# An antibody Fv against a bacterial ubiquitin-like domain

The surface covered in this walk-through belongs to a bacterial ubiquitin-like domain-containing protein. It spans several strands, their neighbouring loops and a glycine-rich C-terminal tail. All structures and effects described here were predicted by computation and judged at the interface, and none was measured.

Target sequence: MNQHQHDSQNKMHLTILVDGIPKEEDFVSNLKVEEVIKMLLPPGEKQNWEKYILSDRENKLDTSKSLEDNGVKENDVLSLTQKDGGGGHLDF

Starting Fv: VH: QVQLVQSGAEVKKPGSSVKVSCKASGGTFRDYPVSWVRQAPGQGLEWMGGINPFRDTINYAQKFQGRVTITADESTSTAYMELSSLRSEDTAVYYCAREAGPAGSVPEGMGVWGQGTLVTVSS VL: AIRMTQSPSSVSASVGDRVTITCRASQGLPRLLAWYQQKPGRAPKLLISTASYLHSGVPSRFSGGGSGRGFTLTISSLQLEDFATYYCQQTLSLPYTFGQGTKVEIK

Binder residues carry the prefix VH or VL, and all others belong to the target. Numbering is sequential along each chain and follows no antibody scheme. Each mutant was built on the current lead, the best design up to that point, and compared with it. The starting Fv had no reliable predicted pose.

## VH F54→V and VL R31→K

The first mutant shrank an aromatic in CDR-H2 and exchanged basic residues in CDR-L1, neither with known contacts. Upon these substitutions, the complex was predicted to form less readily. The pose remained uncertain, leaving no structural explanation, and the starting Fv stayed the lead.

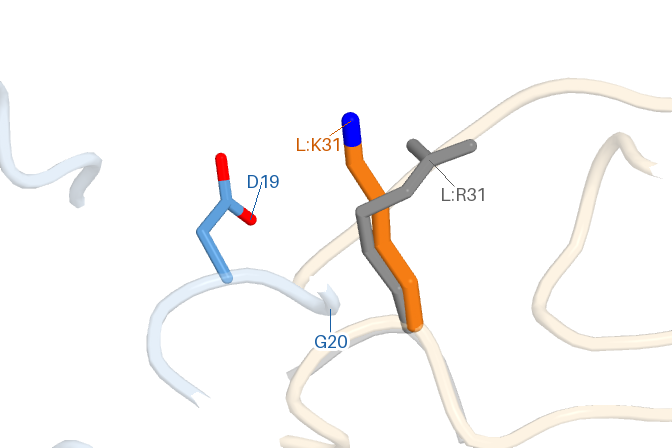
VL R31→K near target D19 and G20, with the old binder laid onto the new pose (old side chain gray, new orange, target blue). Dashes in these pictures mark polar contacts in a single prediction; only those that persist from model to model count as bonds in the text.

## VH A103→V

VH A103, in CDR-H3, likewise had no assignable partner. With valine there, predicted affinity rose, and the mutant became the lead. A credible pose emerged, with VH V103 against G87. Glycine leaves the backbone exposed, and the larger nonpolar side chain may have given the tail somewhere to settle.

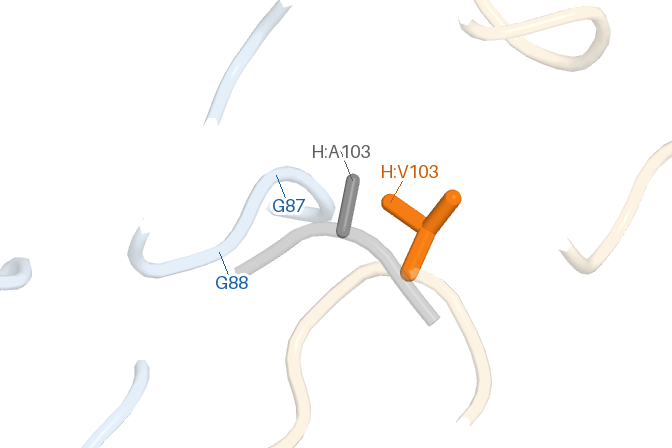
VH A103→V with target G87 and G88.

## VH N52→L and VH S105→G

VH N52, in CDR-H2, lay against F92, while VH S105 grazed R57 and H89. The double change seemed to help predicted binding and was carried forward.

VH L52 still met F92, and VH G105 brushed R57, S79 and G88. VL L94 gained packing and a backbone hydrogen bond with D91, while VH T57, I58 and N59 gave up interactions with F92. Leucine plausibly suited the phenyl ring better than an amide, but neither substitution was tested alone.

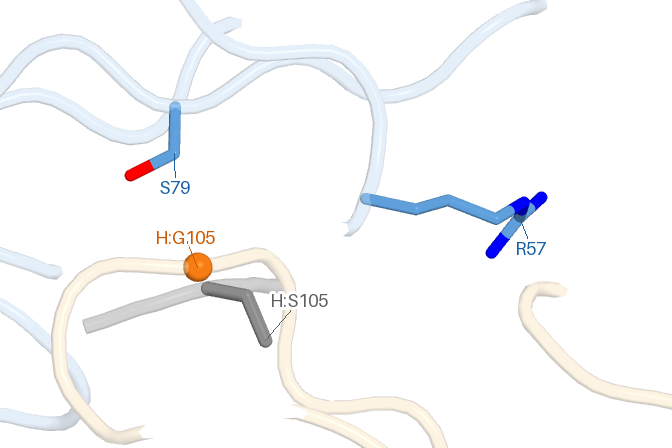
VH S105→G with target R57 and S79.

## VH P33→D and VH E108→R

VH P33, in CDR-H1, rested on F92, and VH E108, in CDR-H3, formed a salt bridge with R57. Bearing these substitutions, the binder was predicted to bind less strongly, and both were dropped.

VH R108 paired with E58 and hydrogen-bonded to the R57 backbone, but sat close to that arginine's positive charge. The pose shifted, and VH positions 33, 52 and 57 all left F92. Charge repulsion or the loss of nonpolar packing could have been responsible.

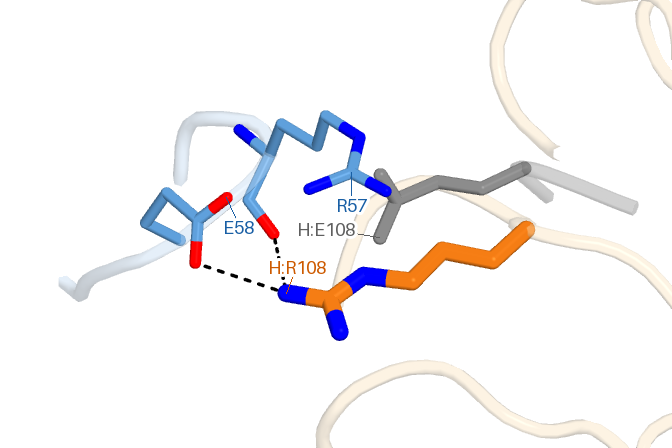
VH E108→R with target R57 and E58.

## VH L52→F and VL Y53→R

VH L52 touched F92, and VL Y53, in CDR-L2, lay along R57. Upon these substitutions, the modelled complex formed far less readily, and the lead was unchanged. No trustworthy pose remained. Phenylalanine may have crowded F92, or arginine may have repelled R57.

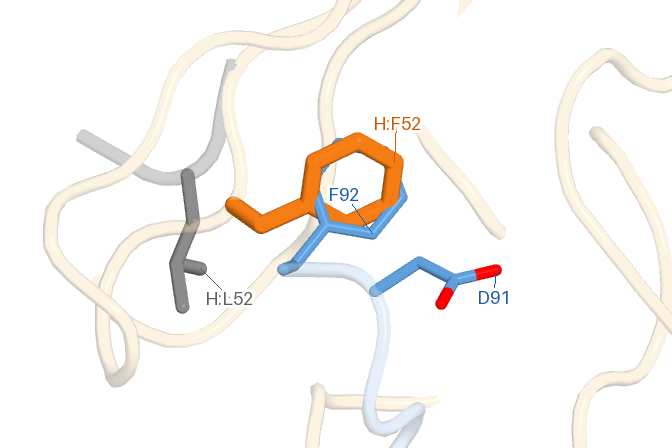
VH L52→F with target D91 and F92, the mutant laid onto the earlier design's pose.

## VL P30→Y

VL P30, in CDR-L1, contacted P22 and E24. With tyrosine in its place, computed affinity rose, giving a new lead. VL Y30 had the same partners, so the gain probably came from a better fit: a broad aromatic face can cover a proline ring and the aliphatic stem of a glutamate.

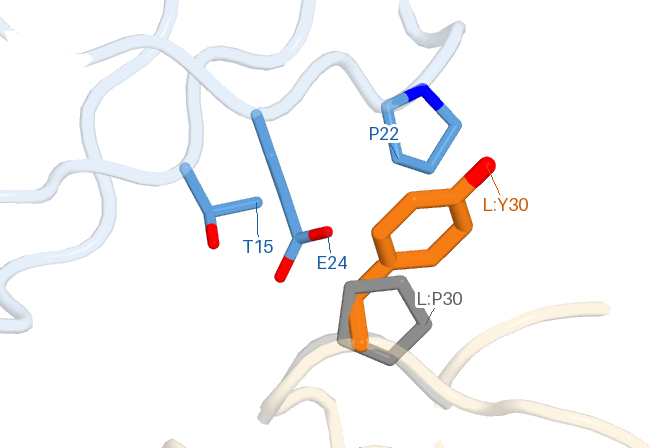
VL P30→Y with target T15, P22 and E24.

## VH G104→Q and VH E108→D

The backbone of VH G104 hydrogen-bonded to S79, and VH E108 leaned on R57. This change seemed to do little to predicted binding and was not kept.

VH Q104 retained the backbone bond, reached T81 and G85, and bonded to the Q82 backbone. VH D108 formed a salt bridge with R57. Hydrogen bonds to H89 also appeared, while VL L94 lost its packing on D91. The added polar contacts may only have repaid the cost of displacing water.

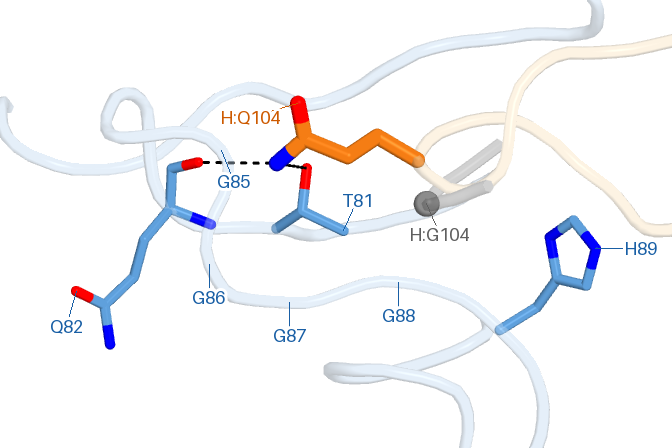
VH G104→Q with target T81, Q82 and the stretch from G85 to H89.

## VL R31→T

VL R31 lay against N75 and hydrogen-bonded to its backbone. Bearing threonine instead, the binder was expected to bind less strongly, so arginine stayed. VL T31 only skimmed V77, apparently too short to reach N75. New contacts from VL Y30 to T15 and VL T91 to H89 did not compensate.

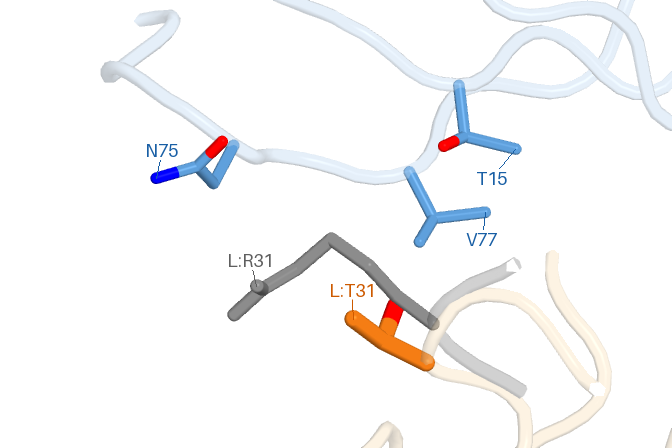
VL R31→T with target T15, N75 and V77.

## VH P33→V

VH P33 sat against F92. Upon its replacement with valine, the complex was predicted to form about as readily, and proline was retained. VH V33 kept the contact and VH N59 joined it, suggesting that either small nonpolar residue could serve.

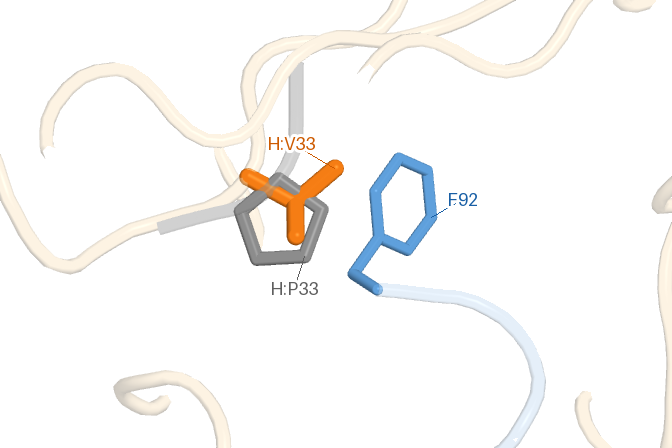
VH P33→V with target F92.

## VH L52→E and VH V103→P

VH L52 met F92, and VH V103 met G88 and H89. With these substitutions, modelled affinity fell, and the mutant was set aside.

Neither new residue held a steady contact. The pose moved, separating VH P33 and T57 from F92 and VL L94 from its packing on D91. A carboxylate beside the phenyl ring, or a proline constraining CDR-H3, could have dislodged the tail.

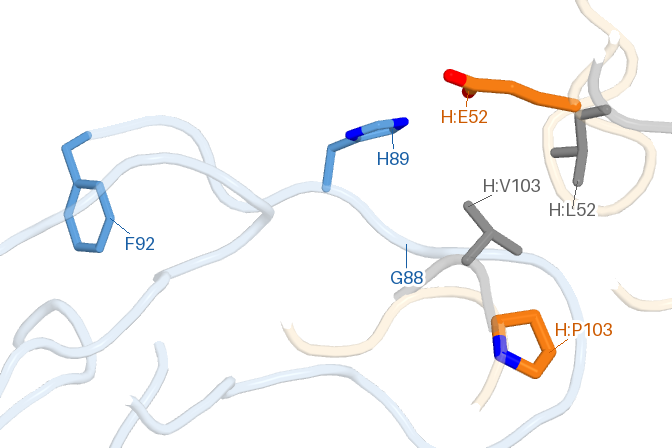
VH V103→P and VH L52→E with target G88, H89 and F92.

## VL Y53→V

VL Y53 lay along R57. The change to valine seemed to hurt predicted binding, so tyrosine remained. VL V53 still touched R57, but presumably could not replace a ring, which can stack against an arginine's flat, charged guanidinium group.

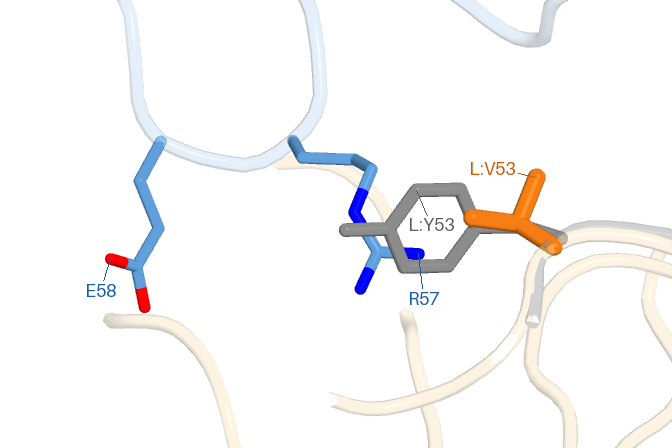
VL Y53→V with target R57 and E58.

## VH L52→V and VH G104→N

VH L52 contacted F92, and VH G104 bonded to S79 through its backbone. Bearing both substitutions, the binder had roughly unchanged predicted strength and did not replace the lead.

VH V52 lost steady contact, while VH N104 kept the S79 bond and added T81. VL L94 moved its packing from D91 to L90, joined by VL Y96. These gains and losses may have cancelled.

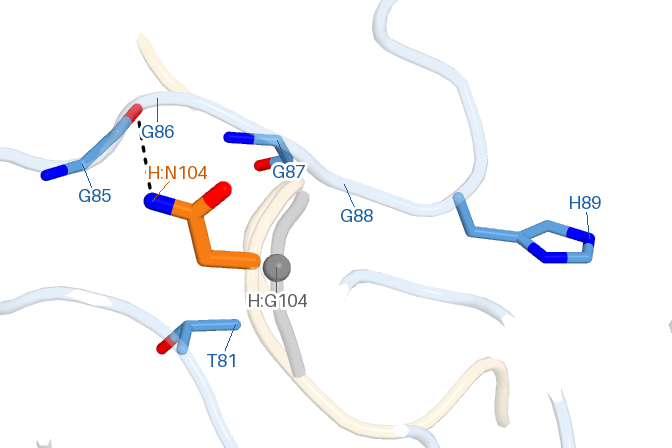
VH G104→N with target T81 and the stretch from G85 to H89.

## VL Y30→Q

VL Y30 covered P22 and E24. Upon its substitution with glutamine, the computed complex formed far less readily, and the lead stood. VL Q30 touched the same residues, and its neighbours even added contacts with V77 and P22. The list of partners therefore did not explain the drop, which more likely reflected the loss of the aromatic face.

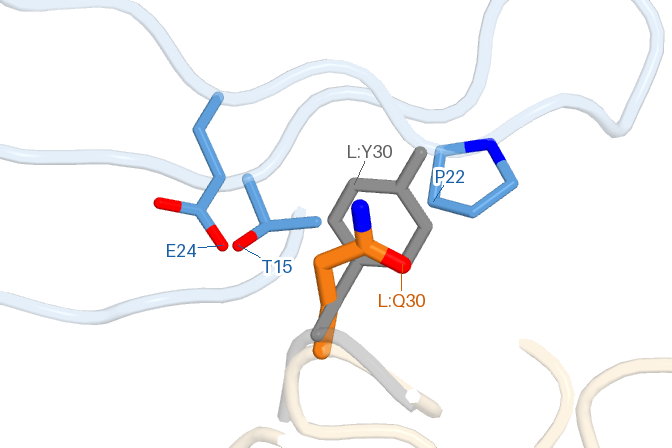
VL Y30→Q with target T15, P22 and E24.

## VH T57→Y and VL Y30→I

VH T57, in CDR-H2, bordered F92, and VL Y30 rested on P22 and E24. With this pair, predicted affinity fell sharply, and neither substitution was kept. The pose could no longer be placed with confidence. Losing the VL ring was a plausible cause, given the glutamine mutant, though crowding at F92 could also have contributed.

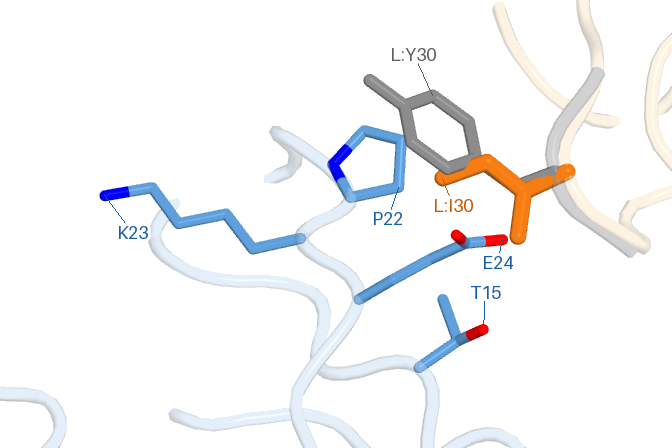
VL Y30→I with target T15, P22, K23 and E24.

## VH G101→L and VH G105→S

In CDR-H3, VH G101 had no steady partner, and VH G105 brushed L17 and S79. The change seemed to help binding in the prediction, and this mutant became the lead.

VH L101 settled against R57 and E58, while the restored VH S105 only grazed R57 and S79. VL Y53 gained a hydrogen bond to R57, and VL R31 reached V77. Leucine covering the stems of two charged residues was the likelier contributor, although it was not isolated.

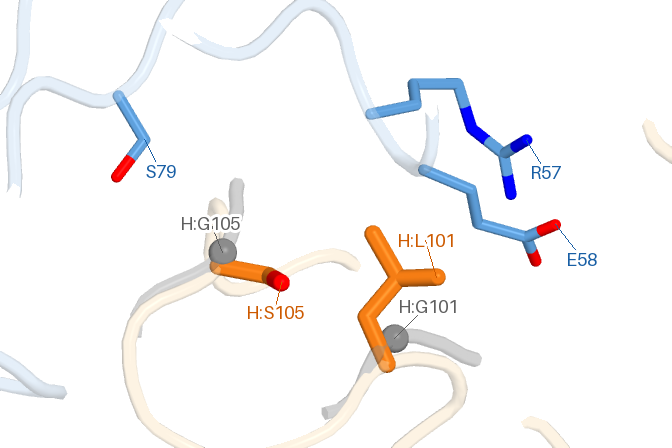
VH G105→S and VH G101→L with target R57, E58 and S79.

## VL Y53→Q

VL Y53 now both lay against R57 and hydrogen-bonded to it. Bearing glutamine there, the binder was predicted to bind far less strongly, and the mutant was discarded. VL Q53 kept the contact but lacked the bond. As with valine, the result suggested that touching R57 was insufficient without tyrosine's ring and hydroxyl.

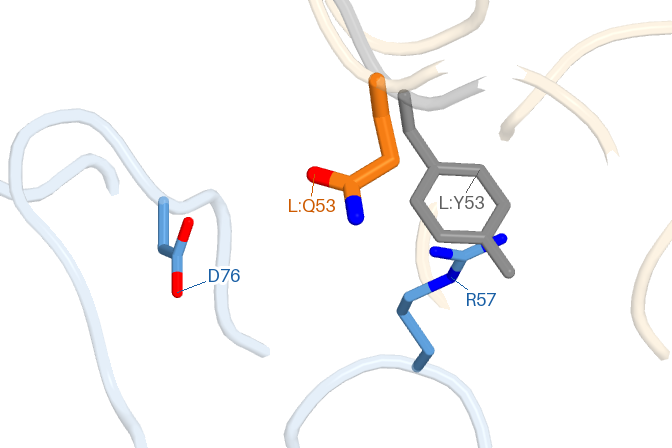
VL Y53→Q with target R57 and D76.

## VH P33→V in the VH L101 background

VH P33 still rested on F92. Upon the same valine substitution in this lead, the modelled complex formed about as readily, so proline stayed. VH V33 touched H89 as well as F92. Other binder residues gained contacts with L90 and F92 but lost them with H89 and D91, apparently an even exchange along a flexible tail.

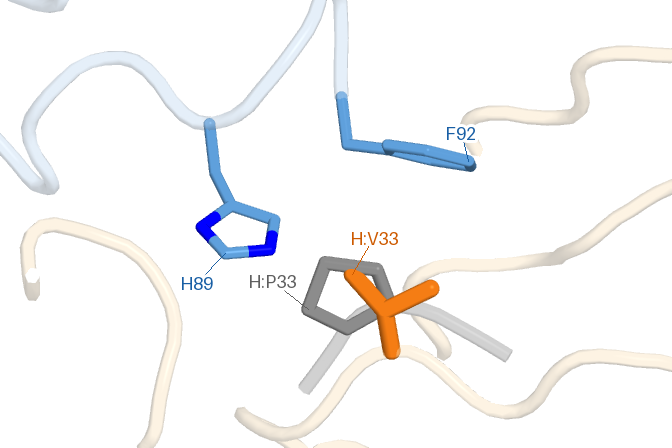
VH P33→V with target H89 and F92.

## VH L101→F

VH L101 spanned R57 and E58. With phenylalanine, computed affinity fell steeply, and leucine was kept. VH F101 touched only E58, and the hydrogen bond to R57 passed from VL Y53 to VL T50. The bulky, rigid ring probably disturbed the arrangement around that arginine.

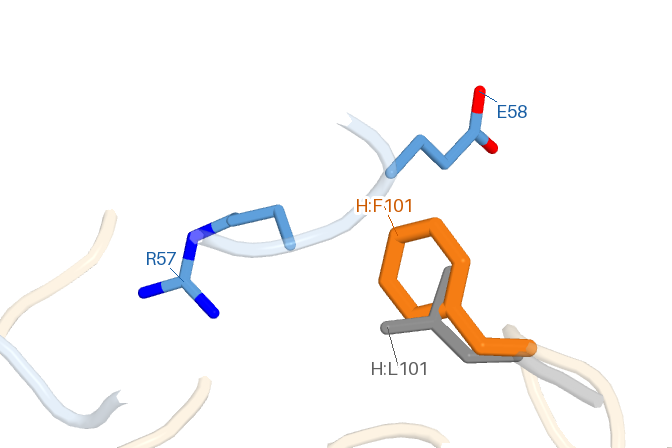
VH L101→F with target R57 and E58.

## The final design

The best design was the lead formed by VH G101→L and VH G105→S. It differed from the start by VH N52→L, VH G101→L, VH A103→V and VL P30→Y. Its interface was modelled with confidence, and its predicted binding was far better than that of the starting Fv.

Final Fv: VH: QVQLVQSGAEVKKPGSSVKVSCKASGGTFRDYPVSWVRQAPGQGLEWMGGILPFRDTINYAQKFQGRVTITADESTSTAYMELSSLRSEDTAVYYCAREALPVGSVPEGMGVWGQGTLVTVSS VL: AIRMTQSPSSVSASVGDRVTITCRASQGLYRLLAWYQQKPGRAPKLLISTASYLHSGVPSRFSGGGSGRGFTLTISSLQLEDFATYYCQQTLSLPYTFGQGTKVEIK

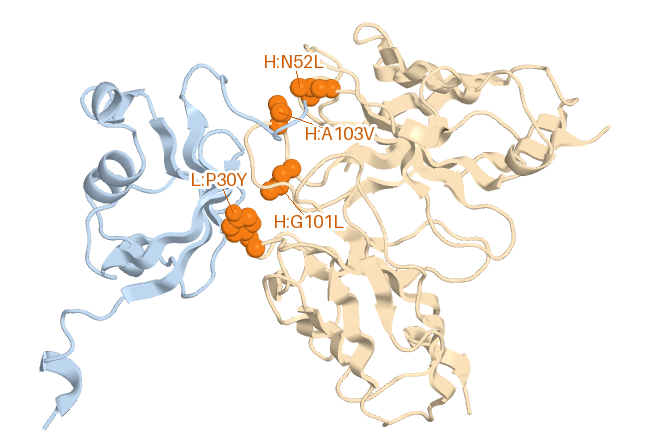
The whole final complex, with the target pale blue, the binder pale orange and the side chains that differ from the start as orange spheres.

## What this target wants from a binder

The predictions favored tyrosine at two positions: VL 30, over T15, P22 and E24, and VL 53, against R57. Around R57 they also favored leucine at VH 101 and an acid at VH 108. At VL 31, they preferred arginine, long enough to reach the N75 backbone.

Across the strands, the favored design placed nonpolar VH V106 on V77, L78 and S79, and VH P107 and VL L32 on L17, though these positions were never varied. VH 104 bonded to S79 through its backbone and appeared tolerant of amide side chains.

Along the tail, the predictions favored valine at VH 103 and modest, uncharged side chains at VH 33, 52 and 57 around F92. VL L94, VL Y96 and VH N59 supplied hydrogen bonds to D91 or H89.

They argued against replacing either key tyrosine, shortening VL R31 or putting phenylalanine at VH 101. Less certainly, because these came in pairs, they disfavored acids or aromatics beside F92, positive charge beside R57 and proline at VH 103.